# Side-chain requirements of a minibinder against an RNA polymerase sigma factor

One arginine stands out on the target, an RNA polymerase sigma factor from Pseudomonadota: the starting 64-residue minibinder surrounds it with acidic, aliphatic and aromatic side chains. All structures and outcomes here are computed, and none has been confirmed by experiment.

Target sequence: MQEESTDEALMLAYGAGDVGAFQTLYARHRGPLFRHLTRQLRDAALAEEFFQDTWQRVITARERYRPEAKFATWLYQIAHNRVADHWRAKQHRPDAPGDATELAERLPDPDSPERSLSAFEERRRLQLALEELPEDQREVVLLRLEQELSLEEIGEITGVGRETVKSRLRYAMDKLRARLRP

Starting binder sequence: MEKIFKERFGEDFSDLSEEDKKILEEAFPELYEKAKSEKEFKIMLSFFYYLYIKGYNLLKKYLK

The predicted pose of the binder on its target:
């Protein structure tokens, strides 16, 4: 049942017309990619939009795809660039913030009487600690720990050197551990 | 809930820990009540799952 073809082989097969190869590739990456975007953006509606935009770029590129890097590195680079474009455009528009977080504000409250406090407390603390990280540090820790990408691959995705990636990861881990201590 | 969960996440709800199942079961009707549409419900469900279940489970093993 488990597919043994590499992502790169599947993407090449897709470019040659194999729709089933794309379905396998999508199934492998849709969960991790959407999770990454939701945790990086903290805006569920934007995460959905950028998820779709990322996959549209993969679809559009299928016939010219060349496996020069791992597929995952390329996929997350597309996602990174979309997020970066968004923040660049937002910095040039002096508008009120807030609407991007409306869906997140309507999520069930961890402190709700309908929820067990002990079952949720550590989950809430981790989420809050991630939200307190600078964006560049949050991105690195998510790519390293949740996507298991190498420091070099993260550098390619984010456009910074390996030493900067290491520094961002160190600061992020230190902050997360300090916030999660009882 | 099992059908929506499999469709949205590609995972089987039955494979979650009992604690994670209970958290999702308690959240599901609240997400449904608060959502303004079915599309919004699915987005909110994904956000809840990835913030408090899947993301937590992936990161907790690296943090003490």
């Amino acid at each position: 049942m488990q597919e043994e073809s590499t992502d790169e082989a599947l993407m090449l097969a897709y470019g040659a017309g194999d729709v089933g190869a794309f379905q396998t590739l999508y199934a492998r990456h849709r969960g991790p990619l959407f999770r990454h975007l939701t945790r990086q953006l903290r805006d569920a509606a934007l995460a959905e939009e950028f998820f779709q935009d990322t996959w549209q770029r993969v679809i559009t590129a299928r016939e010219r795809y060349r496996p020069e890097a791992k597929f995952a590195t390329w996929l997350y680079q597309i996602a990174h660039n979309r997020v970066a474009d968004h923040w660049r455009a937002k910095q040039h528009r002096p508008d009120a913030p807030g609407d991007a977080t409306e869906l997140a504000e309507r999520l069930p409250d961890p402190d709700s009487p309908e929820r067990s406090l002990s079952a949720f407390e550590e989950r809430r603390r981790l989420q809050l600690a991630l939200e307190e990280l600078p964006e560049d540090q949050r991105e690195v820790v998510l790519l390293r720990l949740e996507q298991e990408l190498s420091l070099e691959e993260i550098g390619e995705i984010t456009g910074v050197g390996r030493e900067t990636v290491k520094s961002r990861l160190r600061y992020a881990m230190d902050k997360l551990r300090a916030r999660l201590r009882p | 809930m099992e059908k929506i969960f499999k469709e949205r996440f590609g995972e089987d709800f039955s494979d979650l820990s009992e604690e994670d199942k209970k958290i999702l079961e308690e959240a599901f009707p609240e997400l449904y009540e608060k959502a303004k549409s079915e599309k919004e419900f699915k987005i909110m469900l994904s956000f809840f799952y990835y913030l408090y279940i899947k993301g937590y489970n992936l990161l907790k093993k690296y943090l003490k």

That arginine is the target's Arg123. Each variant is compared with the template, meaning the best design so far.

## 1. R8Y, E26R and S46F

With R8Y, E26R and S46F, computed binding goes down sharply. The binder gives up Arg8, which pairs with target Glu48, and enlarges Ser46, which lies against target Phe34. Either could matter, but the variant cannot be placed reliably.

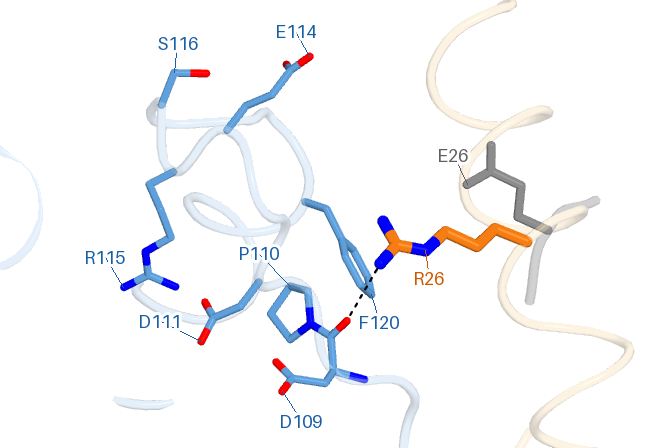
E26R, with the old side chain in gray, the new in orange, and target residues including Glu114 and Arg115 in blue. Here and below, any dashes link polar atoms that lie close in one sampled model; the text follows the consensus of the predictions, so the two can differ.

## 2. F9R, I43Q and L58V

F9R, I43Q and L58V have a strongly negative predicted effect. In the template, Phe9 grazes target Arg30, Ile43 meets target Ala44, and Leu58 meets target Arg35 and Glu146. Each substitution removes nonpolar surface, possibly weakening the fold or interface, although the new geometry is uncertain.

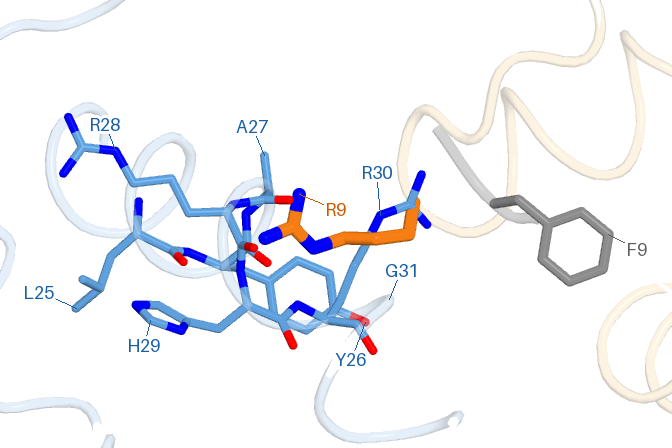
F9R, laid onto the template's pose, near target His29, Arg30 and Gly31.

## 3. K34D, S46L and Y50E

Computed binding goes down with K34D, S46L and Y50E. No dependable complex emerges. Binder Tyr50 had rested on target Phe34 and Arg35, and glutamate may replace that ring poorly, but its contribution is not isolated.

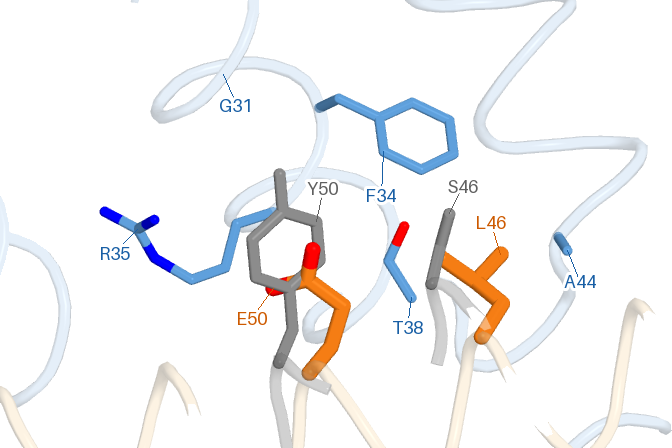
Y50E and S46L beside target Phe34, Arg35 and Thr38.

## 4. L51R

L51R alone sends computed binding up sharply. Like leucine, the arginine touches target Gln127 and makes a backbone hydrogen bond to Arg39. It adds a salt bridge to target Glu131 and hydrogen bonds to the backbone of Leu41 and Arg42. Its guanidinium group thus appears to satisfy polar partners that leucine cannot. This variant becomes the template.

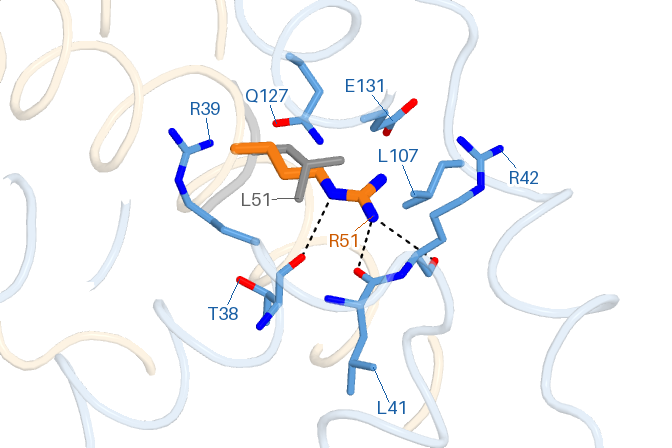
L51R among target Leu41, Arg42, Gln127 and Glu131.

## 5. K54D, Y62K and L63I

The predicted effect of K54D, Y62K and L63I is positive. Binder Asp54 forms a salt bridge with target Arg35, which lysine scarcely reached. Binder Lys62 stays against target Leu145 and gains a salt bridge to Glu148. Binder Ile63 retains target Leu126, Leu176 and Leu180 but loses Met173. Better charge matching plausibly explains the joint gain, and all three substitutions are carried forward.

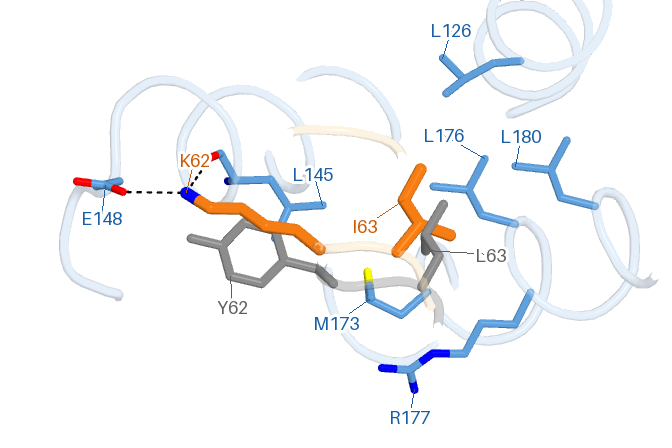
L63I and Y62K with target Leu145, Glu148, Leu176 and Leu180.

## 6. E26D, S46A and K64L

E26D, S46A and K64L leave computed binding essentially unchanged. Binder position 26 has no lasting contact before or after, position 64 remains peripheral, and Ala46 meets target Phe34 as serine did. The template is retained.

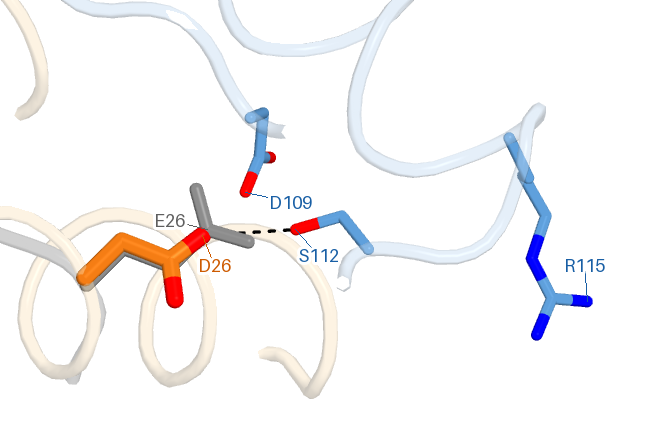
E26D near target Asp109, Ser112 and Arg115.

## 7. K60Y, K62H and I63M

Combining K60Y, K62H and I63M drives computed binding far down. The binder loses the salt bridges from Lys60 to target Glu122 and from Lys62 to target Glu148. The new methionine still meets target Leu176 and Leu180, so the lost charges seem the likelier cause.

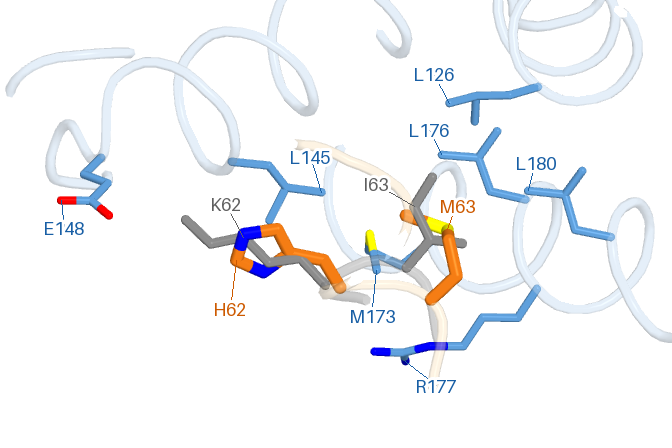
I63M and K62H with target Leu145, Glu148, Met173 and Leu176.

## 8. I43Y, M44Q and L59K

For I43Y, M44Q and L59K, the predicted effect is strongly negative. All three original side chains are hydrophobic and touch the target, with binder Leu59 against target Leu126 and Leu145. Burying lysine there may be costly, but no trustworthy structure is available to show it.

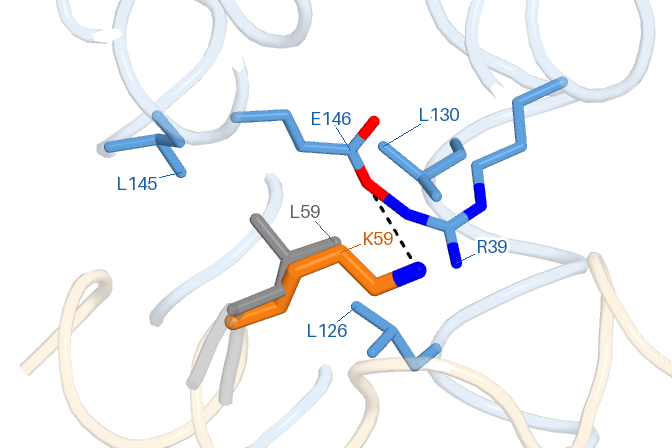
L59K beside target Leu126, Leu130, Leu145 and Glu146.

## 9. E30F

E30F brings computed binding down. Phenylalanine touches target Leu103 and Leu107 just as glutamate did, while binder Leu31 and Met44 lose target Ala100, and binder Phe48 loses target Ala104. The ring may disturb neighbouring packing without finding a new partner.

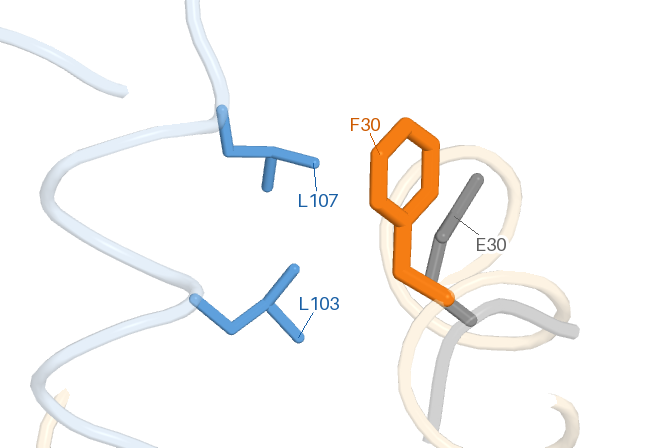
E30F with target Leu103 and Leu107.

## 10. Y56D

Y56D has a large negative predicted effect. Binder Tyr56 lies across target Glu122, Arg123 and Leu126, whereas the variant has no reliable placement. Aspartate probably fails to cover this surface and may also repel Glu122.

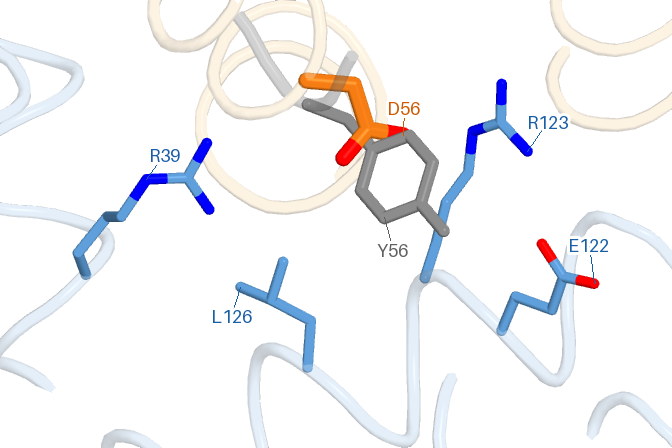
Y56D, laid onto the template's pose, near target Glu122, Arg123 and Leu126.

## 11. D20E

The predicted effect of D20E is about neutral. Binder Asp20 forms a salt bridge with target Arg123, which glutamate only brushes. That pair seems dispensable, perhaps because binder Glu19 also engages the arginine or because new backbone hydrogen bonds elsewhere compensate. The template keeps Asp20.

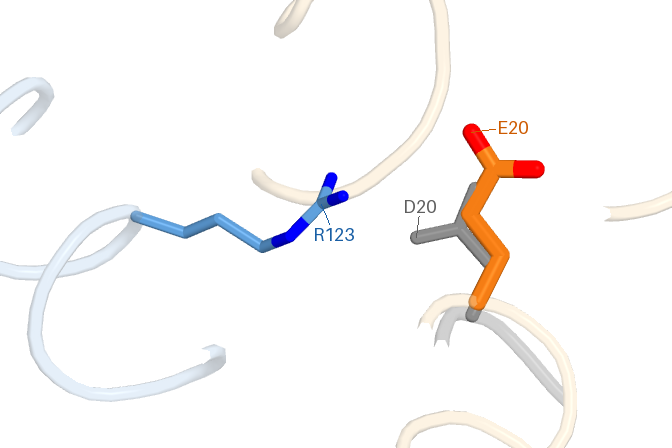
D20E beside target Arg123.

## 12. E19S, Y52R and I63T

Computed binding falls steeply with E19S, Y52R and I63T. The binder surrenders an acidic partner for target Arg123, a ring against target Phe120 and Arg124, and some nonpolar bulk against target Leu176 and Leu180. Adding arginine among target arginines may compound these losses, though the resulting arrangement is unresolved.

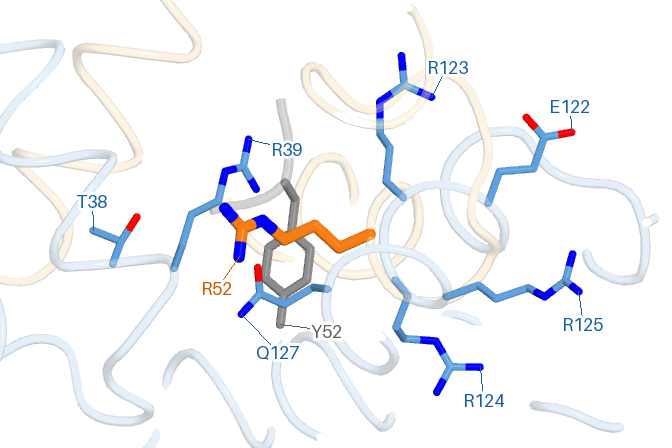
Y52R, laid onto the template's pose, near target Arg123, Arg124 and Gln127.

## 13. I43L, M44Q and Y50L

Together, I43L, M44Q and Y50L are strongly negative in the prediction. The contacts do not readily explain this: binder Leu43 keeps target Ala44 and Glu48, and binder Leu50 keeps target Phe34 and Arg35. At binder position 44, packing against target Asp99 and Ala100 gives way to a hydrogen bond with the Ala100 backbone.

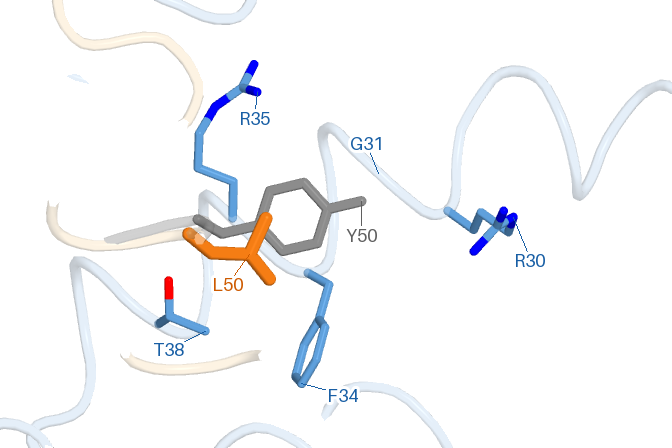
Y50L with target Gly31, Phe34, Arg35 and Thr38.

## 14. R51K, G55P and I63L

R51K, G55P and I63L take computed binding far down. No credible pose is obtained. Lysine cannot reproduce the hydrogen-bond network of binder Arg51, and proline may strain the loop at Gly55. Leucine occupied binder position 63 in earlier templates, making it a less likely cause.

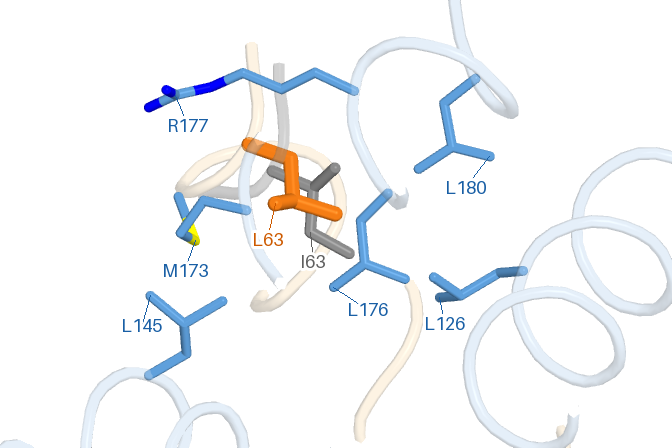
I63L among target Leu126, Met173, Leu176 and Leu180.

## 15. R51Q, K60H and K62H

With R51Q, K60H and K62H, computed binding drops greatly. Binder Gln51 still touches target Gln127, but the salt bridges to target Glu131, Glu122 and Glu148 all disappear. This suggests that the binder's positive charges matter collectively, without ranking them.

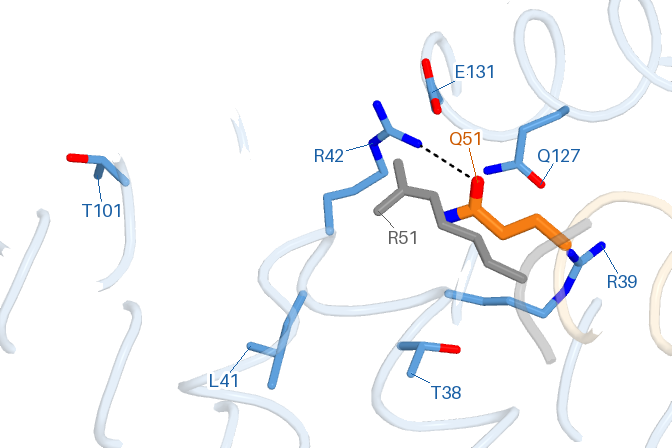
R51Q near target Leu41, Thr101, Gln127 and Glu131.

## 16. F9I, L45F and F47Y

Computed binding goes up with F9I, L45F and F47Y. Binder Tyr47 preserves most of the phenylalanine's packing and adds hydrogen bonds to target Thr101 and the backbone of Leu41 and Asp43. Binder Ile9 gains a backbone hydrogen bond to target Arg30, while position 45 still makes no persistent contact. The new hydroxyl is a plausible cause, though it is not tested alone. All three substitutions are kept.

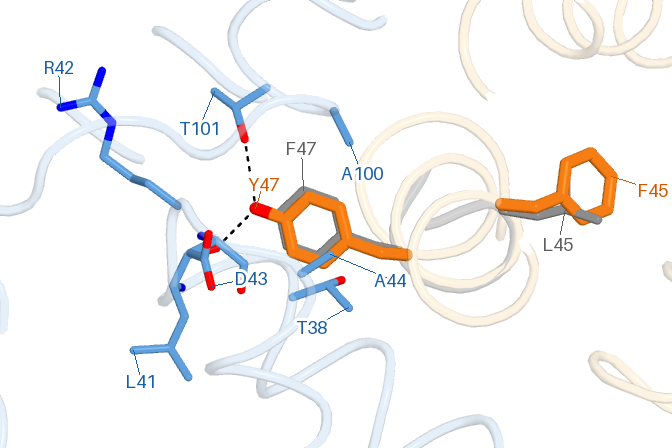
F47Y and L45F with target Leu41, Asp43, Ala100 and Thr101.

## The resulting design and what the target favors

Variant 16 is the best design overall, with predicted binding far above that of the start. It carries F9I, L45F, F47Y, L51R, K54D, Y62K and L63I, and its interface is modelled with confidence.

Final binder sequence: MEKIFKERIGEDFSDLSEEDKKILEEAFPELYEKAKSEKEFKIMFSYFYYRYIDGYNLLKKKIK

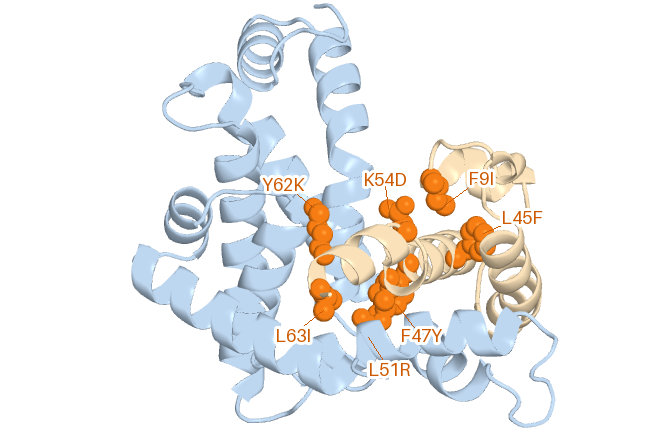
The final complex, with the target in pale blue, the binder in pale orange, and side chains that differ from the start as orange spheres.

The predictions favor an interface carried mainly by the binder's third and fourth helices. Single substitutions give the clearest support to arginine at position 51, reaching target Glu131 and the backbone around Leu41, and to tyrosine at 56, covering target Arg123 and Leu126. Combined substitutions suggest tyrosine at binder position 47, an acid at 54 facing target Arg35, and lysines at 60 and 62 facing target Glu122 and Glu148. More tentatively, they favor aromatic rings at binder positions 50 and 52 and nonpolar side chains at 44, 59 and 63.

Modest changes at binder positions 20, 26, 46 and 64 appear tolerated. The predictions argue against phenylalanine at 30, aspartate at 56, removing the basic side chains that pair with target glutamates, and placing polar groups against the target's leucine-rich patch.